# Nanobody substitutions against a PaaI family thioesterase

The target is a PaaI family thioesterase from Massilicoli timonensis: MNTEQIMERINSSPYLKENHLQVEMMQEKEAIASIIIDDNILNPHGYAHGGAIYSVADLAAGAACCYGGRSVVTLNGSINYIKAGSGFKLLAHAEVISKGGHTAVIGVRITNEKEILIAQATFTMYFVDQDRYDVKR

The starting nanobody, numbered sequentially along its chain, is: QVQLVESGGGLVQAGGSLRLSCAASRSLSEFDDMGWYRQAPGKQRELVADISNDGKLLYADSVKGRFTIARDNAKNTAYLQMNSLKPEDTAVYYCNAERYGGPQKQLWGQGTQVTVSS

Predicted starting complex, target first:
């Protein structure tokens, strides 16, 4: 699959469609993902829920590892919430910090559409064999 | 309760100009940011221009040098002057007001259609 086909497959998944998440760009060592801040993801104060912010960060981190068609799962994610999730859209900018044979460390910055820094995260992604990942438990 | 109403949209030929207005039912000085967003059919809504209460400006790259945002707090109105219009500027344009840290976070207008013919 080429890059566009990989992105279309990711973006058609039910979780992403239901929550207005999508991968916007995917390159060898970076990706951008977005989420629309609509009523369904607000916290009680009227800002984007911390879980929604984590979701767009995780999506961007995974997408940064999927260039070239490899499968990944999240091993660990750590996020710092810096400012309330204001605006109408969040953008997660993921960059590969380090990549080994089995794992990758990804840095993610989350901003809104006005370039306000909302959160910053670090993810450890684990590369999986697609056949083993599909085995039922 | 504050309401935002856009006006000034319409049909214009490429290279033409339009001025959008956003009238508020109450004082705009309570809001930190005023902005214009647009949404073309089948696309996501995007920021066009933003002006903070202290006058800081932000423009989308696609409109820099062609569009100018202003706010007139005395008239409770925000403006978007759109010059050198292109067919790709065709969209519904929405006015937005945002207050950080307050009980009313965002307010949206209902939108005004801008259509630029080639």
């Amino acid at each position: 699959m080429n890059t566009e086909q990989i992105m279309e497959r990711i973006n058609s998944s039910p979780y992403l469609k239901e929550n207005h998440l999508q991968v916007e760009m995917m390159q060898e060592k970076e990706a951008i993902a977005s989420i629309i801040i609509d009523d369904n993801i607000l916290n009680p104060h009227g800002y984007a829920h911390g879980g929604a912010i984590y979701s767009v960060a995780d999506l961007a981190a995974g997408a940064a590892c999927c260039y070239g068609g490899r499968s990944v799962v999240t091993l660990n994610g750590s996020i710092n919430y810096i400012k309330a999730g204001s605006g109408f859209k969040l953008l997660a900018h993921a960059e590969v910090i380090s990549k080994g044979g089995h794992t990758a460390v990804i840095g993610v910055r989350i901003t809104n559409e006005k370039e306000i820094l909302i959160a910053q995260a670090t993810f450890t992604m684990y590369f999986v064999d697609q056949d083993r990942y599909d085995v039922k438990r | 309760q504050v309401q935002l109403v856009e006006s000034g949209g319409g049909l214009v030929q490429a290279g033409g100009s339009l001025r959008l207005s956003c009238a508020a039912s109450r004082s705009l000085s309570e809001f930190d940011d005023m902005g214009w967003y647009r949404q073309a059919p089948g696309k996501q809504r995007e920021l066009v221009a933003d002006i903070s209460n202290d006058g800081k400006l932000l423009y989308a790259d696609s409109v820099k040098g062609r569009f100018t945002i202003a706010r007139d707090n005395a008239k409770n109105t925000a403006y978007l002057q759109m010059n050198s219009l292109k067919p790709e500027d065709t969209a519904v344009y929405y006015c937005n007001a945002e207050r950080y840290g307050g009980p009313q976070k965002q307010l949206w207008g209902q939108g005004t259609q801008v259509t630029v013919s080639s």

All structures and binding effects described here are computed predictions, not laboratory measurements.

## E98L

What happens when leucine replaces the binder's CDR3 residue Glu98, which forms a salt bridge with target Lys114 and hydrogen-bonds to the backbone of target Gly87?

Predicted binding is greatly reduced, so the starting design remains the parent, the best design so far. The mutant has no reliable pose, probably because leucine can make neither polar interaction.

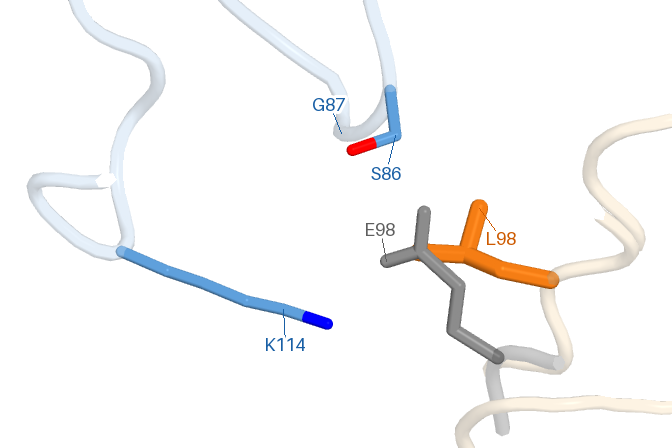
E98L is shown with the old side chain gray, the new one orange, and target Ser86, Gly87 and Lys114 blue. Each close-up shows one of several predicted models, with close polar atoms joined by dashes; a bond that most other predictions lack is treated as absent in the text.

## E98R

How does the binder respond if Glu98, the partner of target Gly87 and Lys114, becomes arginine?

The substitution sharply reduces predicted binding and is dropped. The binder's placement becomes uncertain, plausibly because a positive side chain now faces the positive lysine.

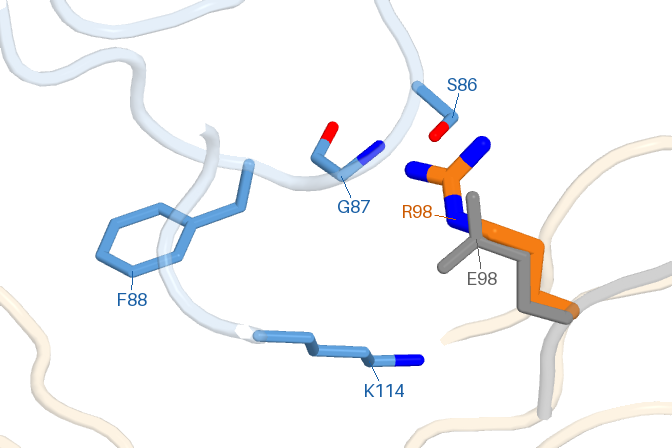
E98R is laid onto the parent's pose beside target Ser86, Gly87, Phe88 and Lys114.

## L58E

What does glutamate do in place of the binder's Leu58, a CDR2 residue resting against target Lys114?

Predicted binding is much reduced, and Leu58 stays. No dependable pose emerges, but this position may meet the lysine's hydrocarbon stem, where a charged group would be costly to bury.

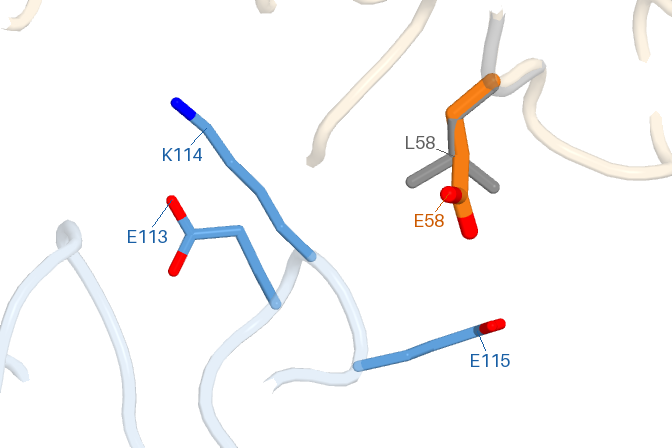
L58E is overlaid on the parent's pose with target Glu113, Lys114 and Glu115.

## E98D

What if aspartate takes over from the binder's Glu98, between target Gly87 and Lys114?

There is a large reduction in predicted binding, so the parent stands. The complex cannot be modelled with confidence. Aspartate keeps the charge but is one carbon shorter, which suggests that reach matters too.

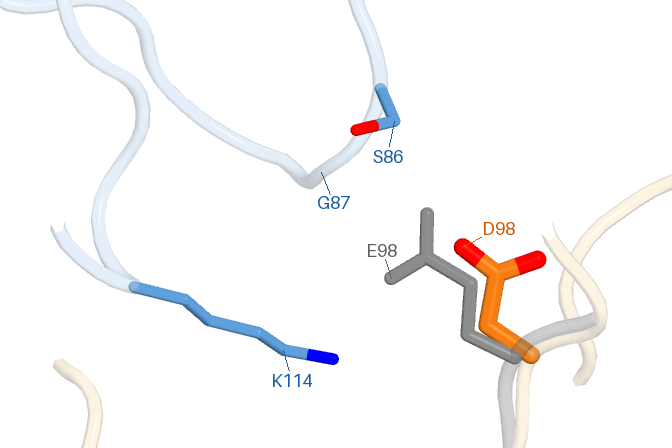
E98D is superimposed on the parent's pose near target Ser86, Gly87 and Lys114.

## K105Y

The binder's Lys105, in CDR3, hydrogen-bonds to the backbone of target His45 and lies against Gly46 and Tyr47. How does tyrosine compare?

Predicted binding is reduced, and lysine is retained. The mutant's pose is unsettled; a rigid ring may fit this target loop less easily than a flexible chain.

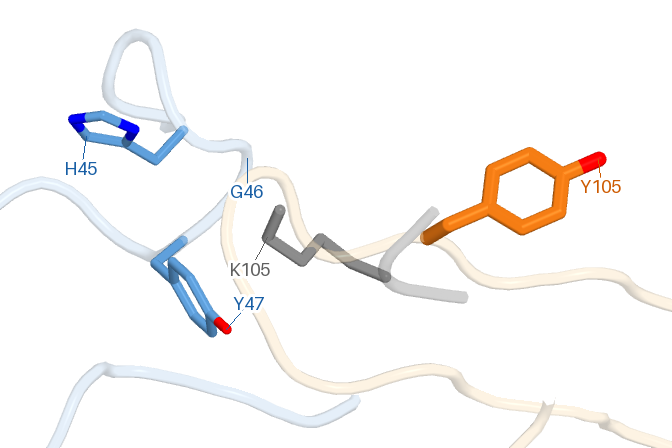
K105Y appears with target His45, Gly46 and Tyr47.

## L58F+G102D

The binder's Leu58 touches target Lys114, while its Gly102, in CDR3, only grazes target Tyr47. What follows when they become phenylalanine and aspartate?

The pair greatly reduces predicted binding, and neither is kept. No trustworthy pose results. Bulk at 58 or lost flexibility at 102 could be responsible, but this mutant cannot separate them.

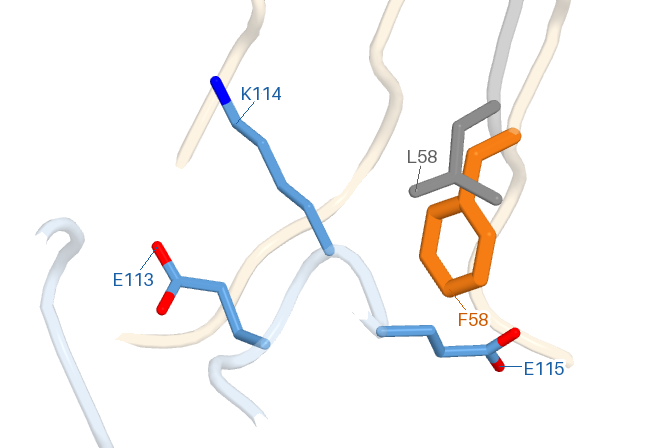
L58F is drawn with target Glu113, Lys114 and Glu115.

## Y100F

What is the effect of phenylalanine at the binder's Tyr100, a CDR3 residue lying against target Ser86 and Ile116?

Predicted binding is essentially unchanged, and the parent keeps tyrosine. Phenylalanine still meets Ser86, though no longer Ile116, so the hydroxyl appears to contribute little.

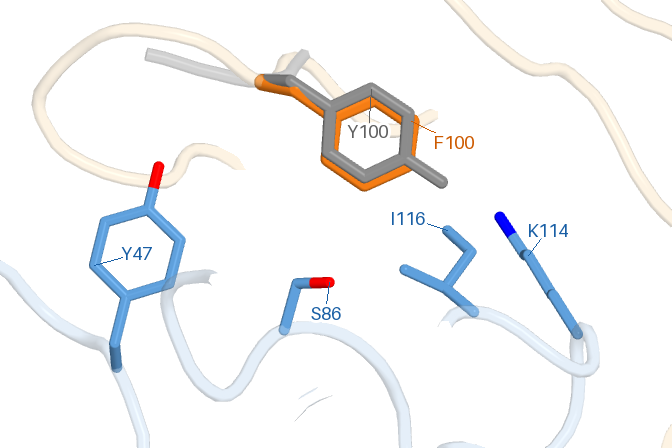
Y100F is shown among target Tyr47, Ser86, Lys114 and Ile116.

## L58I+Y100R

What if the binder's Leu58, against target Lys114, becomes isoleucine while its Tyr100, against target Ser86 and Ile116, becomes arginine?

Predicted binding is improved, and this mutant becomes the parent. Both new residues preserve those contacts, although Arg100 brings a like charge near Lys114.

The binder's Gln104 gains hydrogen bonds to the backbone of target His45 and Gly46 and settles against Gly46, while its Lys105 lets go of target His45 and Tyr47. A shift in CDR3 may explain the gain, but this pair alone cannot assign the credit.

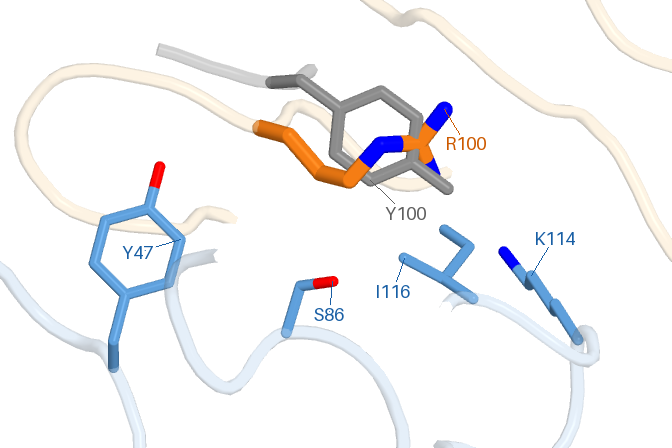
Y100R is pictured with target Tyr47, Ser86, Lys114 and Ile116.

## G101S+G102E

In CDR3, the backbone of Gly101 hydrogen-bonds to target Tyr47, and Gly102 brushes target His45 and Tyr47. How do serine and glutamate fare in their places?

Predicted binding is heavily reduced, so both glycines stay. The binder finds no convincing placement. The loop may need backbone angles that glycine adopts most easily, though either substitution could be the cause.

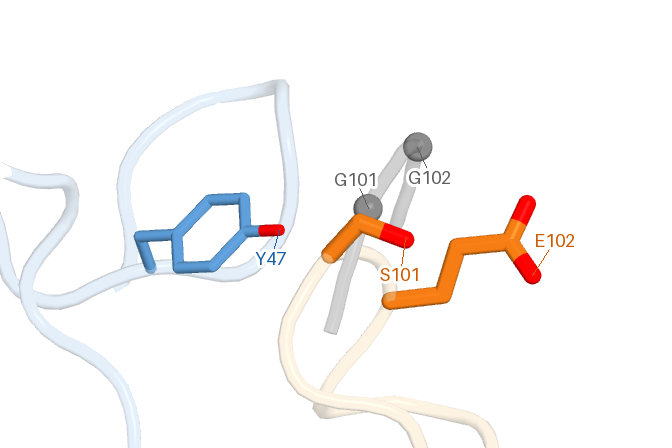
G101S+G102E is laid onto the parent's pose beside target Tyr47.

## I58V+G102R

What comes of valine at the binder's Ile58, which contacts target Lys114, together with arginine at Gly102, which skims target His45 and Tyr47?

The pair leaves predicted binding about the same and is not adopted. Val58 still contacts Lys114, and Arg102 hardly reaches His45. The binder's Pro103 gains packing against His45 while its Gln104 loses packing against target Gly46, changes that may offset each other.

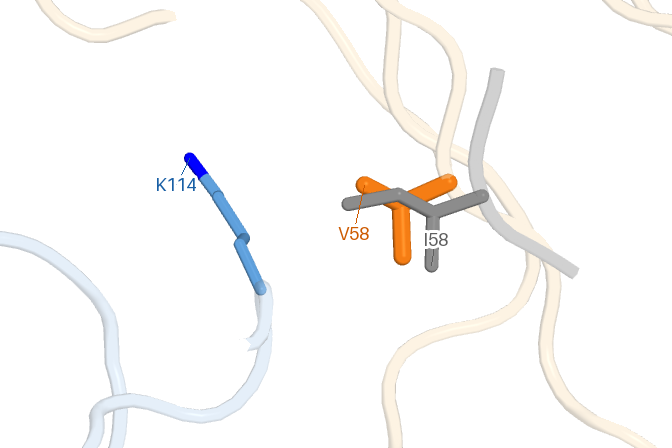
I58V is shown next to target Lys114.

## G102P+Q104K

The binder's Gln104 hydrogen-bonds to the backbone of target His45, Gly46 and Gly87 and nestles against Gly46, Tyr47 and Ser86. What happens when it becomes lysine and the binder's lightly engaged Gly102 becomes proline?

Predicted binding is reduced, and the parent stands. Pro102 makes no lasting contact, and Lys104 keeps only the His45 backbone bond and Tyr47 packing. The binder's Arg100 also leaves target Ser86 and Ile116, suggesting that one or both substitutions displace CDR3.

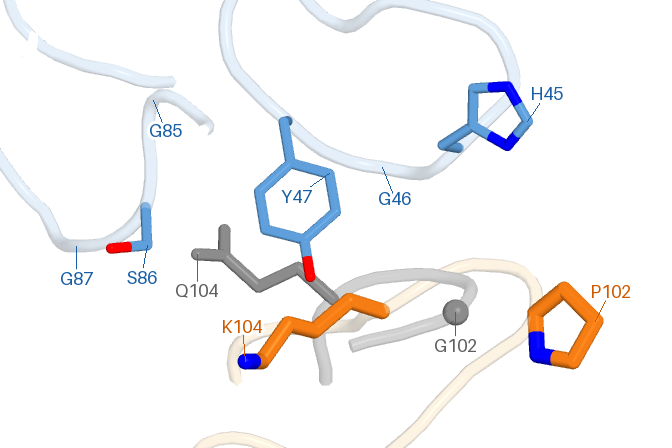
G102P+Q104K appears with target His45, Gly46, Tyr47, Ser86 and Gly87.

## R100Y

What if the binder's Arg100, against target Ser86 and Ile116 and near Lys114, returns to tyrosine while Ile58 stays?

The reversal reduces predicted binding, so arginine remains. Tyr100 touches only Ser86, and the binder's Gln104 loses its hold on target His45 and Gly46. This isolates a contribution from Arg100, which may help position the neighbouring stretch of CDR3.

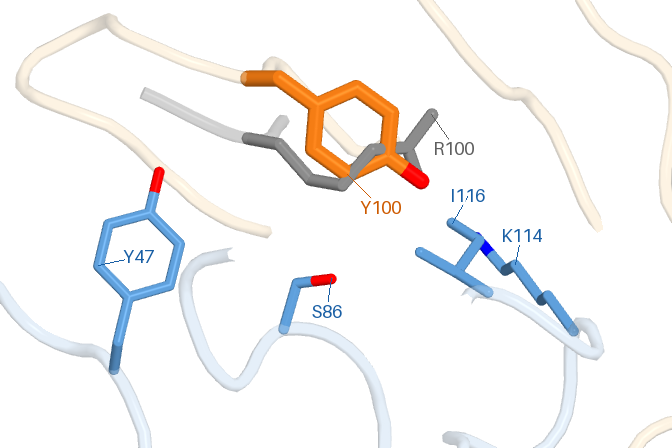
R100Y is drawn among target Tyr47, Ser86, Lys114 and Ile116.

## I58F

How does phenylalanine alone compare with the binder's Ile58, which sits against target Lys114?

Predicted binding is reduced, and isoleucine is kept. The ring rests on target Glu115 instead, and the binder's Gln104 loses packing against target Gly46. Phenylalanine is probably too bulky for the space beside the lysine.

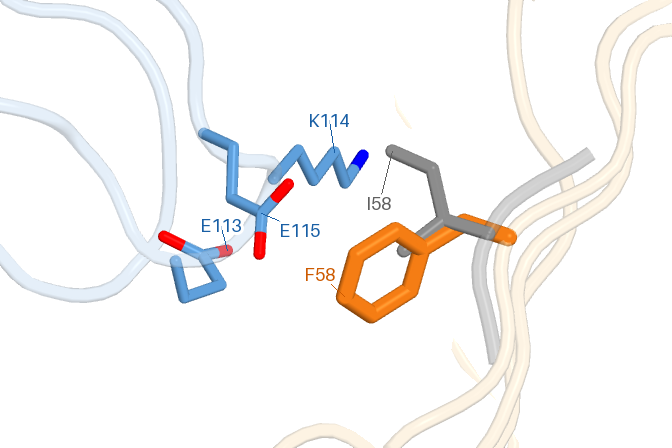
I58F is pictured beside target Glu113, Lys114 and Glu115.

## Q104Y

What does tyrosine do at the binder's Gln104, which spans the target's His45–Tyr47 and Ser86–Gly87 loops?

It improves predicted binding and joins the parent. Tyr104 keeps the backbone bonds to His45 and Gly87 and the packing against Gly46, Tyr47 and Ser86. The Gly46 hydrogen bond disappears, as do those from the binder's Glu98 and Gln106 to Gly87. The contacts alone do not explain the gain, though a broad ring may fill the space better.

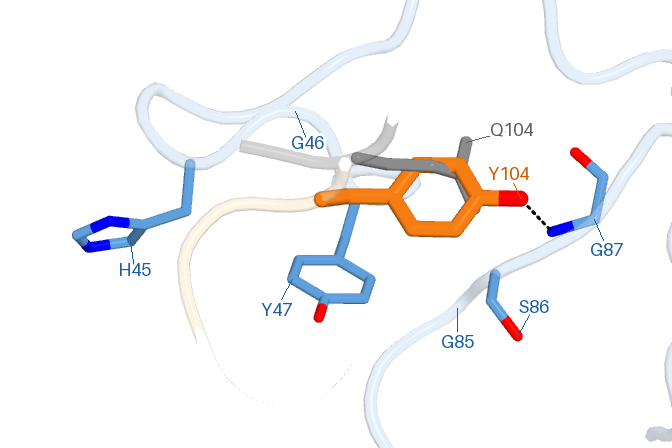
Q104Y is shown with target His45, Gly46, Tyr47, Ser86 and Gly87.

## D33F

What happens when the binder's Asp33, a CDR1 residue salt-bridged to target Lys114, becomes phenylalanine?

Predicted binding is reduced, so aspartate stays. Phe33 lies against target Lys114 and Ile116, and the binder's Gln106 regains its hold on target Gly87. However, the binder's Arg100 leaves target Ser86, its Gly101 loses the bond to target Tyr47, and its Glu98 nears the like-charged target Glu113. The new packing apparently cannot repay these changes and the missing salt bridge.

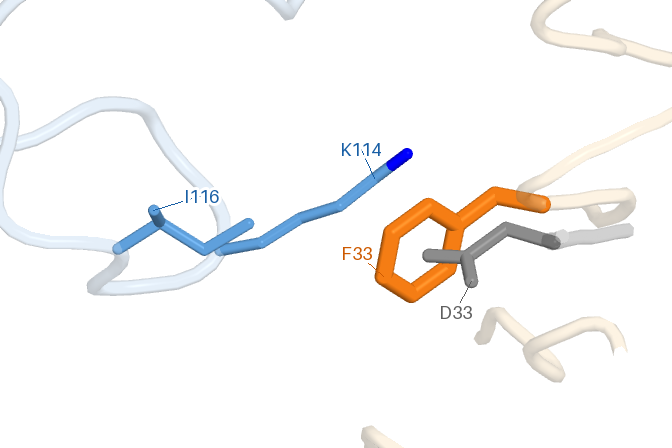
D33F appears beside target Lys114 and Ile116.

## Q106N

The binder's Gln106, in CDR3, now makes only glancing contact with target Gly87 and Phe88. How does asparagine compare?

Predicted binding is improved, and the substitution is carried forward. Asn106 hydrogen-bonds to the Gly87 backbone and the binder's Glu98 recovers its own bond there, although its Tyr104 loses the backbone bond to target His45. The shorter amide seems to suit the spacing at Gly87.

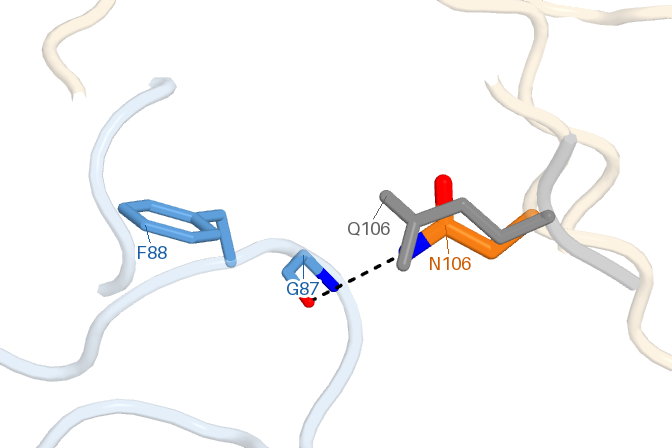
Q106N is drawn with target Gly87 and Phe88.

## L58I+Y100R+Q104Y+Q106N

The best design overall combines these substitutions, with a confidently modelled interface and greatly improved predicted binding over the start: QVQLVESGGGLVQAGGSLRLSCAASRSLSEFDDMGWYRQAPGKQRELVADISNDGKLIYADSVKGRFTIARDNAKNTAYLQMNSLKPEDTAVYYCNAERRGGPYKNLWGQGTQVTVSS

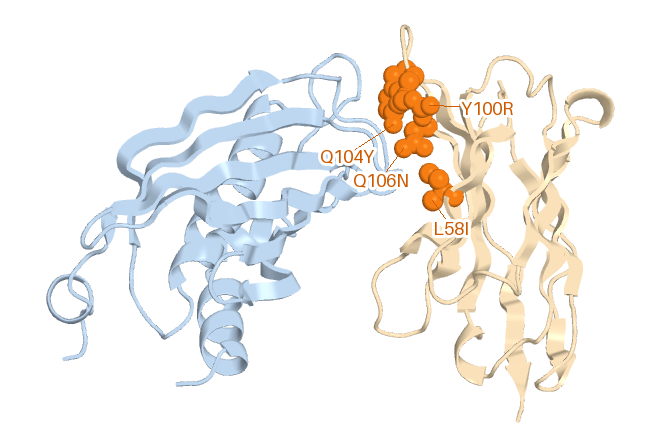
The whole complex shows the target in pale blue and the binder in pale orange, with side chains that differ from the start as orange spheres.

What does this target want from a binder?

The predictions favor acidic side chains around target Lys114, supplied by the binder's Asp33, Asp50 and Glu98, with both charge and length apparently important at 98. Binder position 58, beside the same lysine, suits a modest aliphatic residue such as isoleucine.

Along the target's His45–Tyr47 and Ser86–Gly87 loops, they favor a CDR3 with arginine at 100, tyrosine at 104 and a short amide at 106. The binder's framework residues Tyr37, Arg45 and Trp108 cover target Phe88, while its Tyr37 and Leu47 meet target Glu113, though no mutant tests these positions.

The predictions argue against replacing the binder's Glu98, putting glutamate at 58, or placing an aromatic ring at 33, 58 or 105. Gly101 and Gly102 deserve caution, although they change only in paired substitutions and one pair containing Arg102 is tolerated.